Reading an antibody interface on V-type ATP synthase subunit F

The starting design is an antibody Fv that sits across a helix and an adjoining loop of bacterial V-type ATP synthase subunit F. Nothing here is measured: all structures and changes in binding are computed.

Target: MKIFCISDNIDTNIGLRLAGVDGIVVHEREEVLKAIEEARKDKELGILIITRKLAQLVPEVIDELKLSASLPLVVEIPDRHLKKDEDNDYITRYVRDSIGIKV

Starting design: VH: QVQLVQSGAEVKKPGASVKVSCKASGYTFTNDFMHWVRQAPGQGLEWMGYIFPGAGITKYAQNFQDRVTMTRDTSISTAYMELSRLRSDDTAVYYCARLLGLTSRDENNYWGQGTTVTVSS VL: DIVMSQSPSSLSASVGDRVTITCKSSQSLFSYLEGDNALAWYQQKPGKSPKLLIYWADNLKSGVPDRFSGSGSGTDFTLTISSLQPEDFATYYCQQYRVGITFGQGTKLEIK

Here is the predicted structure of the unmutated complex.
Amino acid sequence: MKIFCISDNIDTNIGLRLAGVDGIVVHEREEVLKAIEEARKDKELGILIITRKLAQLVPEVIDELKLSASLPLVVEIPDRHLKKDEDNDYITRYVRDSIGIKV
Amino acid sequence: QVQLVQSGAEVKKPGASVKVSCKASGYTFTNDFMHWVRQAPGQGLEWMGYIFPGAGITKYAQNFQDRVTMTRDTSISTAYMELSRLRSDDTAVYYCARLLGLTSRDENNYWGQGTTVTVSS
Amino acid sequence: DIVMSQSPSSLSASVGDRVTITCKSSQSLFSYLEGDNALAWYQQKPGKSPKLLIYWADNLKSGVPDRFSGSGSGTDFTLTISSLQPEDFATYYCQQYRVGITFGQGTKLEIK
């Protein structure tokens, strides 16, 4: 099962890449839409992580993804930068706790 | 040649629980949602919820939230639905099914043969 | 939840008749993600599991006779059988899959 992250900041992206989660950094609505479109082309994608700021740029799309019985499962995460001393396991635990799976 | 083969008929007393199994074959069990749908005699189809076997994530219909548990065993490609505190109006045929989702571009729709559960005193 | 309402609840018709069954949803079934209407039609015969006929509102499932067709968009959908056959005696259900899963209450079709 694959996980992909769409984030609005470099620190979140770096933290998730250290945890083995691929991702992209974008800032504008059209970039978010394209990133979601490209991510959905991967039929093995199981989990899509998106920062809350970016989710708010595309609420109609996020609502369908979150409420449909279809992959990927969507997890919204805080926009905060990872602190210097936080490890990659923190983000993985956050995702696991949010949707109730072991990553 | 996808197949969903369900466990046999059950007769239960009010207040008991029932656990129905659904063994999947002909596809990768962990890659798609498994839904449970029931049908009372002479009535329509009622969605109960789903499990995503790859992650064990479930979503239950509001009417069943407090009484239903959906689980799976990925080593034997089998989904389970357990309904507790049975009432006489839980008498129904219970189906496991693969249903279309928003990302489905093909005709992926498959149903088990159904499991009759009768609740009587 | 999106509520699905079918009409009629039952009808009788003769072999060769054109039959229509309607389905209304409480919200639009047009998916922003897919650009199409997330609506399916099923046929169910007594003692059998439901059989998919139509998906994405108007796509005929392979192996289903072309006398079956679907139409409609948004909140209003129709299943049509252009020339009724004896084997079409069944109950028909619509189902939405845009947001969760909801079935219509069913339409029983009896053949005279």
């Amino acid at each position: 099962m694959k996980i992909f992250c769409i984030s609005d900041n470099i620190d979140t992206n770096i933290g998730l890449r250290l945890a083995g989660v691929d991702g992209i950094v974008v800032h504008e609505r059209e970039e978010v839409l394209k990133a979601i479109e490209e991510a959905r082309k991967d039929k093995e994608l199981g989990i899509l992580i998106i920062t809350r700021k970016l989710a708010q740029l595309v609420p109609e799309v996020i609502d369908e993804l979150k409420l449909s019985a279809s992959l990927p499962l969507v997890v919204e995460i805080p926009d905060r930068h990872l602190k210097k001393d936080e490890d990659n396991d923190y983000i993985t635990r956050y995702v696991r706790d949010s949707i109730g799976i072991k990553v | 040649q996808v197949q969903l083969v369900q466990s046999g008929a059950e007769v239960k007393k009010p207040g008991a629980s029932v656990k129905v199994s659904c063994k999947a074959s002909g596809y990768t069990f962990t890659n798609d949602f498994m839904h449970w749908v029931r049908q009372a005699p002479g009535q329509g189809l009622e969605w109960m919820g789903y499990i995503f076997p790859g992650a064990g994530i479930t979503k239950y219909a509001q009417n069943f939230q407090d009484r239903v548990t959906m689980t799976r065993d990925t080593s034997i490609s089998t989904a389970y639905m357990e309904l507790s505190r049975l009432r006489s109006d839980d008498t129904a045929v219970y189906y496991c099914a693969r249903l279309l989702g928003l990302t489905s571009r093909d005709e992926n729709n498959y149903w088990g043969q159904g499991t009759t559960v009768t609740v009587s005193s | 939840d999106i509520v699905m309402s079918q009409s009629p609840s039952s009808l009788s018709a003769s072999v060769g008749d054109r039959v229509t069954i309607t389905c209304k949803s409480s919200q639009s079934l047009f998916s922003y993600l897919e650009g199409d209407n997330a609506l399916a039609w099923y046929q169910q015969k007594p003692g059998k599991s439901p059989k998919l006929l139509i998906y994405w509102a108007d796509n005929l499932k392979s192996g289903v006779p072309d006398r079956f067709s679907g139409s409609g968009s948004g909140t209003d959908f129709t299943l049509t059988i252009s020339s009724l056959q004896p084997e079409d005696f069944a109950t028909y259900y619509c189902q939405q899959y845009r947001v969760g899963i909801t079935f219509g209450q069913g339409t029983k079709l009896e053949i005279k």

H: and L: mark the antibody's heavy and light chains, target residues have no prefix, and each chain is numbered sequentially. The heavy chain covers the target loop at Ala69, Ser70 and Leu71. The light chain lies along the helix bearing Glu60 and Glu64 and also reaches Arg40.

Is the candidate carrying L:Y32L and L:E34M a worse binder than the start?

Result: No, it is predicted to be better and becomes the current lead. In CDR-L1, leucine keeps tyrosine's contact with Glu60 but loses a backbone hydrogen bond to Glu64. Methionine rests against Arg40, replacing a salt bridge. Neither mutation can be credited separately.

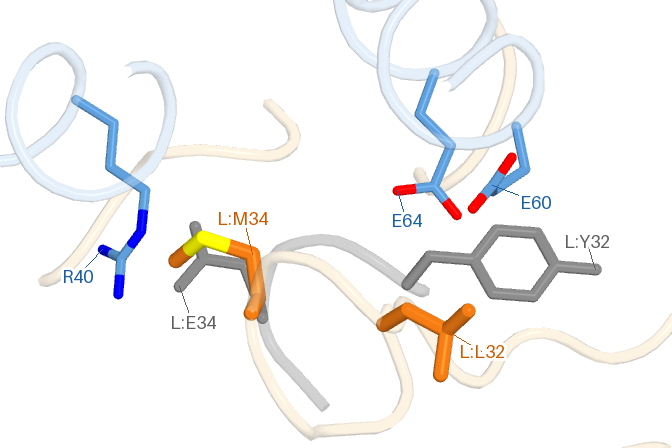
L:Y32L and L:E34M beside Arg40, Glu60 and Glu64, with old side chains gray, new ones orange and target residues blue. Here and below, any dashes link polar atoms that lie close in one sampled model; a bond that most other predictions lack is treated as absent in the text.

Which way does binding move with H:Y50K?

Result: Sharply downward, in the prediction. H:Tyr50 in CDR-H2 lies against Ala69, whereas the lysine candidate cannot be placed reliably. A flexible, charged chain is probably a poor substitute for a ring covering alanine's methyl group.

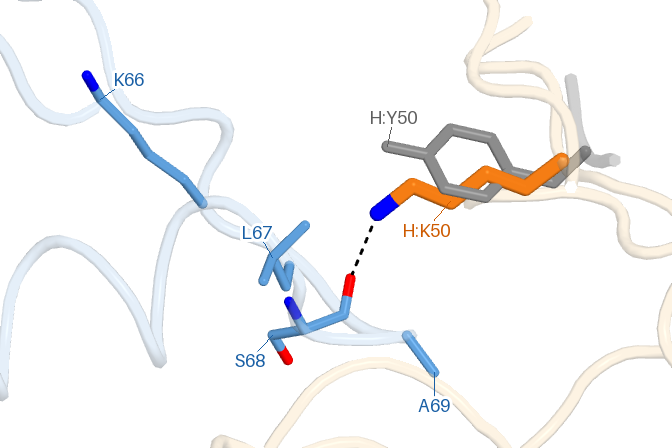
H:Y50K with Lys66, Leu67, Ser68 and Ala69.

If we make L:M34K, do we lose affinity?

Result: Yes, predicted affinity falls steeply. No dependable bound structure emerges, but methionine lies against Arg40, so a lysine here plausibly brings two positive charges together.

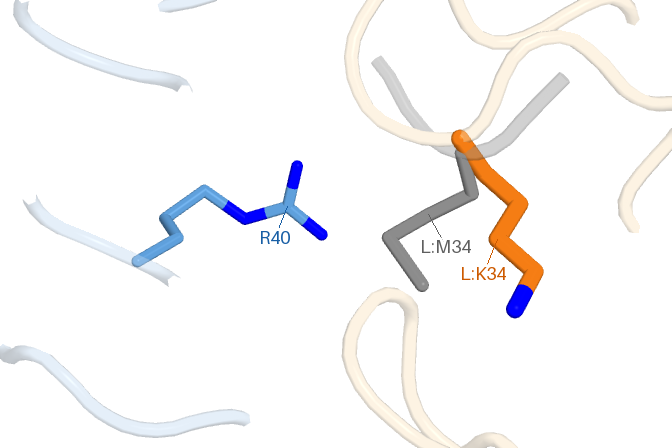
L:M34K beside Arg40.

Does L:R98K bind less well than the current lead?

Result: No, they are predicted to be comparable, and the lead stays. Lysine in CDR-L3 still touches Glu64 but loses arginine's salt bridge. New backbone hydrogen bonds from L:Leu32 and L:Leu33 to Glu64 may compensate.

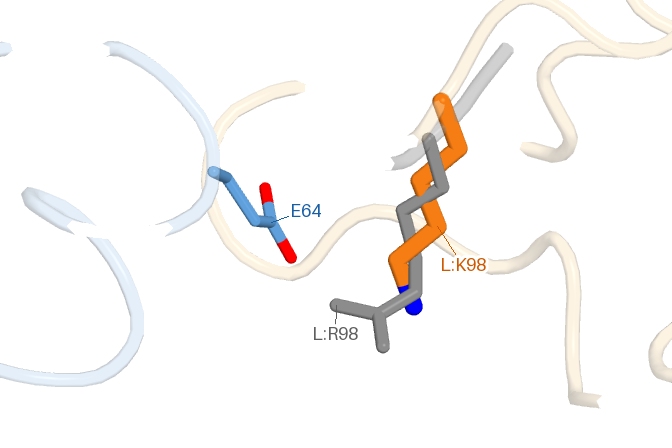
L:R98K beside Glu64.

In which direction does H:G101S shift binding?

Result: Upward: modelled binding improves, and the mutation is carried forward. Glycine in CDR-H3 grazes Ala69 and Ser70, and serine only brushes Ser70. Elsewhere, backbone hydrogen bonds appear from H:Thr103 to Arg40 and from L:Leu32 to Glu64. Serine is less flexible than glycine and may help by steadying the loop.

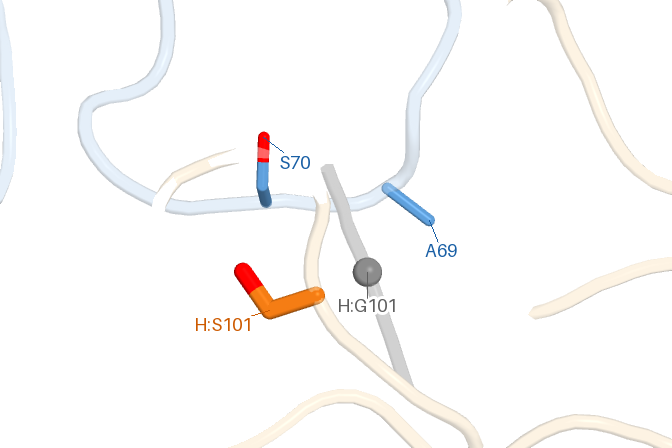
H:G101S with Ala69 and Ser70.

Does L:M34S cost us affinity?

Result: Yes, the expected loss is large. Serine hardly reaches Arg40. Although L:Leu33 gains a backbone hydrogen bond to that arginine, H:Thr103 loses its hold on both Arg40 and Leu71. Methionine's length may support this whole corner of the interface.

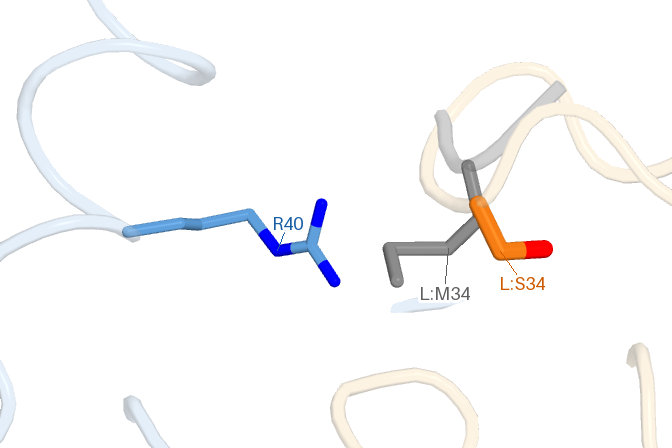
L:M34S beside Arg40.

Is H:F33L worse at binding than the current lead?

Result: No, it is predicted to be far better and takes the lead. Leucine in CDR-H1 keeps phenylalanine's contacts with Ala69, Ser70 and Leu71 but gives up Leu73, and H:Thr103 stops leaning on Ser70. In exchange, H:Phe52 reaches Gly46, H:Ile57 reaches Leu73 and L:Ile101 reaches Ala69. The smaller hydrophobic side chain seems to let its neighbours settle closer.

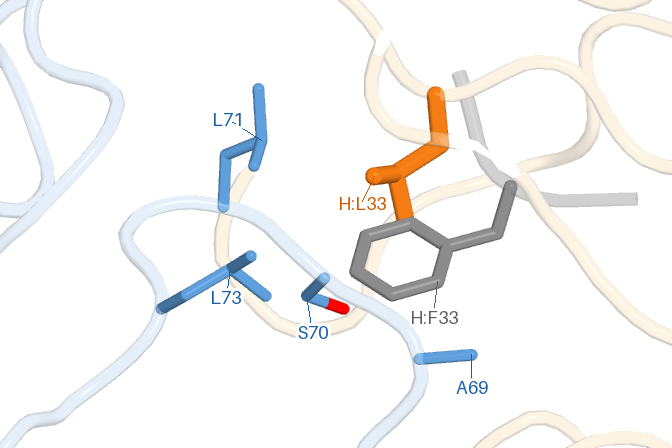
H:F33L with Ala69, Ser70, Leu71 and Leu73.

Where does binding go when H:L33N and H:S101Y are combined?

Result: Far downward, by computation, with no trustworthy placement on the target. Polar asparagine may forfeit leucine's fit against the target loop, and tyrosine may crowd the spot where H:Ser101 now hydrogen-bonds to Ser70. Either or both could be responsible.

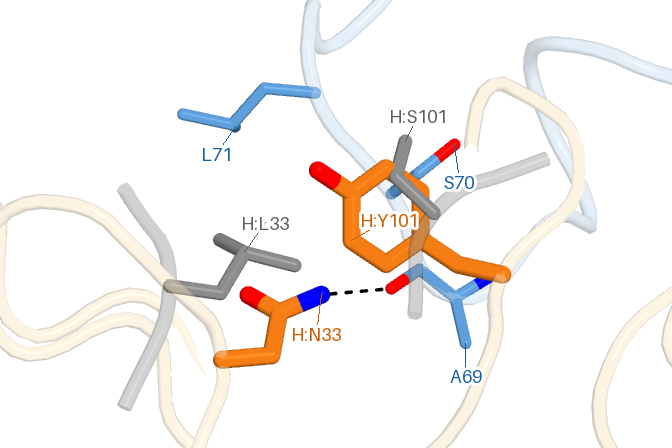
H:L33N and H:S101Y with Ala69, Ser70 and Leu71.

If we make H:L102T, does affinity suffer?

Result: No, predicted affinity holds, and the lead is unchanged. Leucine in CDR-H3 rests on Glu64 and Ser68. Threonine leaves Glu64 and adds hydrogen bonds to Ser68 and Ser70, while the light chain loses a Leu65 contact and its Glu64 salt bridge. Gains and losses appear to cancel.

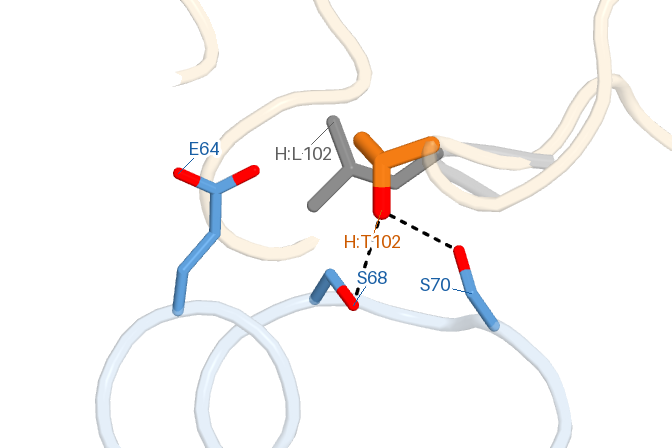
H:L102T with Glu64, Ser68 and Ser70.

Is H:N31T a weaker binder than the current lead?

Result: No, the two are modelled as similar, so asparagine stays. Both side chains merely skim the target near Lys43 and Leu71, suggesting that this CDR-H1 position is peripheral. A new hydrogen bond from H:Ser104 to Lys43 brings no evident benefit.

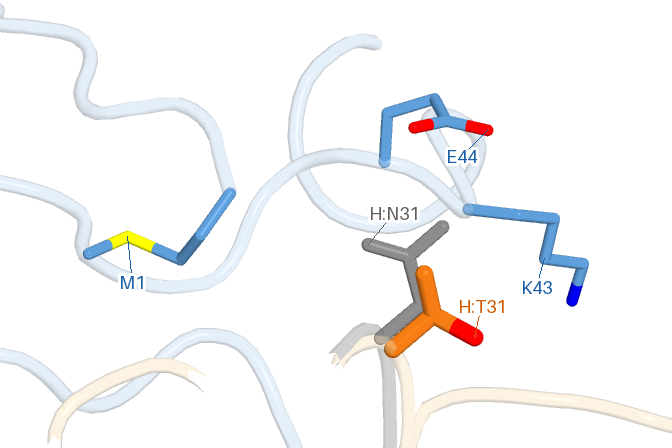
H:N31T with Met1, Lys43 and Glu44.

Which way do H:L102N and L:S31Y together move binding?

Result: Neither way appreciably, in the prediction, and the pair is not kept. Asparagine trades leucine's contacts with Glu64 and Ser68 for a hydrogen bond to Ser70. Tyrosine in CDR-L1 covers those same two residues but gives up serine's hydrogen bond to Glu64, so the mutations may offset each other.

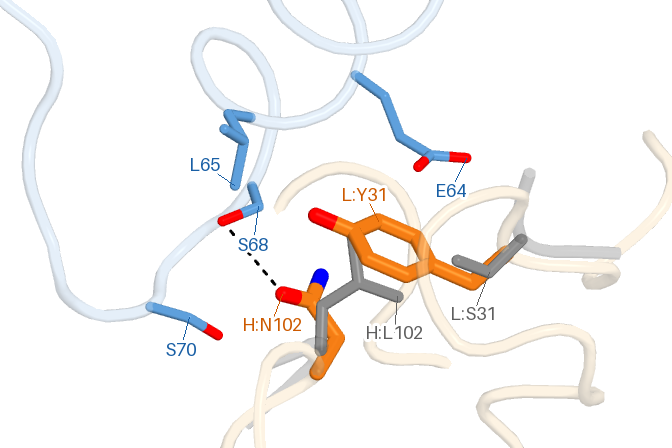
H:L102N and L:S31Y with Glu64, Leu65, Ser68 and Ser70.

Do we lose affinity with L:R98S?

Result: No, computed affinity is about the same, and the lead stands. Serine gives up the Glu64 salt bridge and scarcely meets the target, while L:Val99 gains contact with Leu67. Together with the lysine candidate, this suggests the bridge is dispensable.

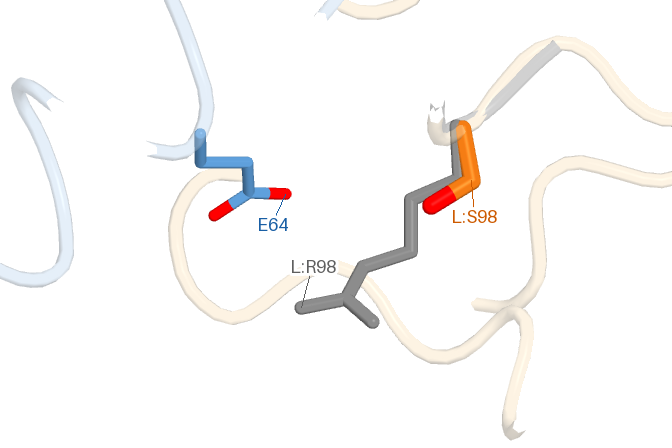
L:R98S beside Glu64.

Is the candidate with H:L33E and H:S104K worse than the current lead?

Result: Yes, its predicted binding is worse. Glutamate hydrogen-bonds to the backbone of Ser70 and Leu71 but loses leucine's contact with Ala69. Lysine in CDR-H3 meets Lys43, where serine has no lasting contact, and H:Thr103 stops resting on Arg40. Burying a charge or pairing like charges could each explain the decline.

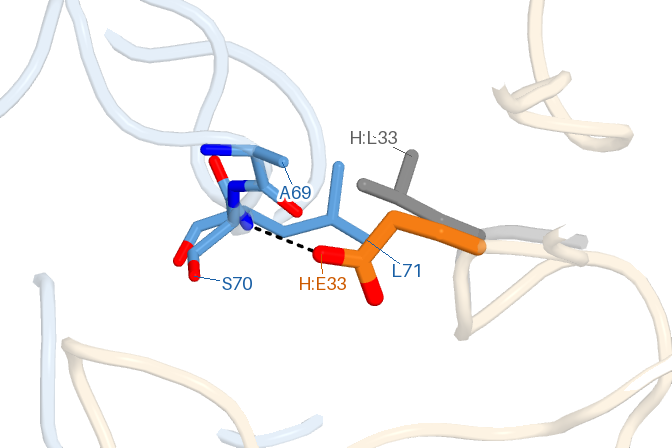
H:L33E with Ala69, Ser70 and Leu71.

Does binding rise or fall with L:L32V?

Result: It is expected to stay level, and leucine is retained. Valine preserves both the Glu60 contact and the backbone hydrogen bond to Glu64, so the shorter branched side chain appears sufficient.

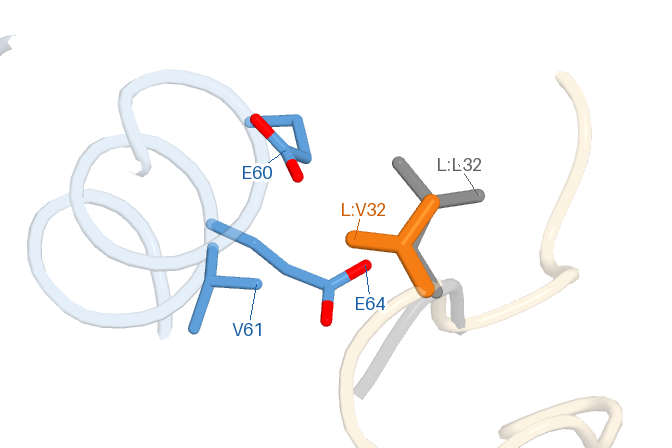
L:L32V with Glu60, Val61 and Glu64.

If we make H:F52Y, do we give up affinity?

Result: No, modelled affinity is maintained, with no change of lead. Either ring in CDR-H2 lies against Met1, Gly46, Leu71 and Leu73, and the added hydroxyl seems to matter little.

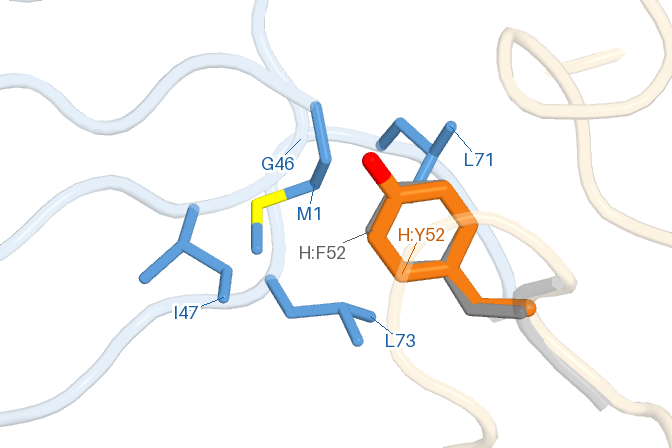
H:F52Y with Met1, Gly46, Ile47, Leu71 and Leu73.

In which direction does H:T103E take binding?

Result: Downward: predicted binding deteriorates. Threonine in CDR-H3 links Arg40 and the Leu71 backbone through hydrogen bonds, whereas glutamate only leans on Leu71. H:Leu102 picks up a backbone bond to Arg40, but L:Met34 loses its Arg40 contact and H:Asp106 its salt bridge with Lys43. The longer side chain probably fits poorly despite the positive charges nearby.

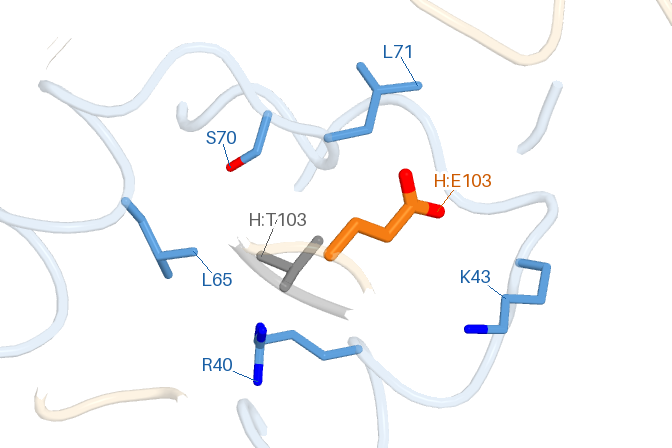
H:T103E with Arg40, Lys43, Leu65, Ser70 and Leu71.

The best candidate overall carries L:Y32L, L:E34M, H:G101S and H:F33L, and is predicted to bind far better than the start.

Its sequence: VH: QVQLVQSGAEVKKPGASVKVSCKASGYTFTNDLMHWVRQAPGQGLEWMGYIFPGAGITKYAQNFQDRVTMTRDTSISTAYMELSRLRSDDTAVYYCARLLSLTSRDENNYWGQGTTVTVSS VL: DIVMSQSPSSLSASVGDRVTITCKSSQSLFSLLMGDNALAWYQQKPGKSPKLLIYWADNLKSGVPDRFSGSGSGTDFTLTISSLQPEDFATYYCQQYRVGITFGQGTKLEIK

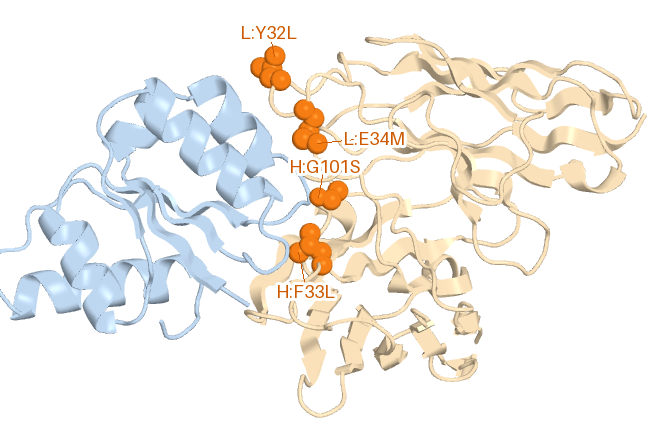
The whole final complex, with the target pale blue, the antibody pale orange and side chains that differ from the start as orange spheres.

What does this target want from a binder? Around the loop from Ala69 to Leu71, the predictions favor a close hydrophobic fit: leucine at H:33, tyrosine at H:50 and an aromatic ring at H:52. In CDR-H3 they favor small polar residues, serine at H:101 and threonine at H:103. Beside Arg40 they favor a long, uncharged methionine at L:34. Positions H:31, H:102, L:32 and L:98 look more forgiving.

The predictions argue against lysine at H:50, lysine or serine at L:34, and glutamate at H:103. Polar or charged residues at H:33, bulk at H:101 and lysine at H:104 also look risky, though that evidence comes only from paired mutations.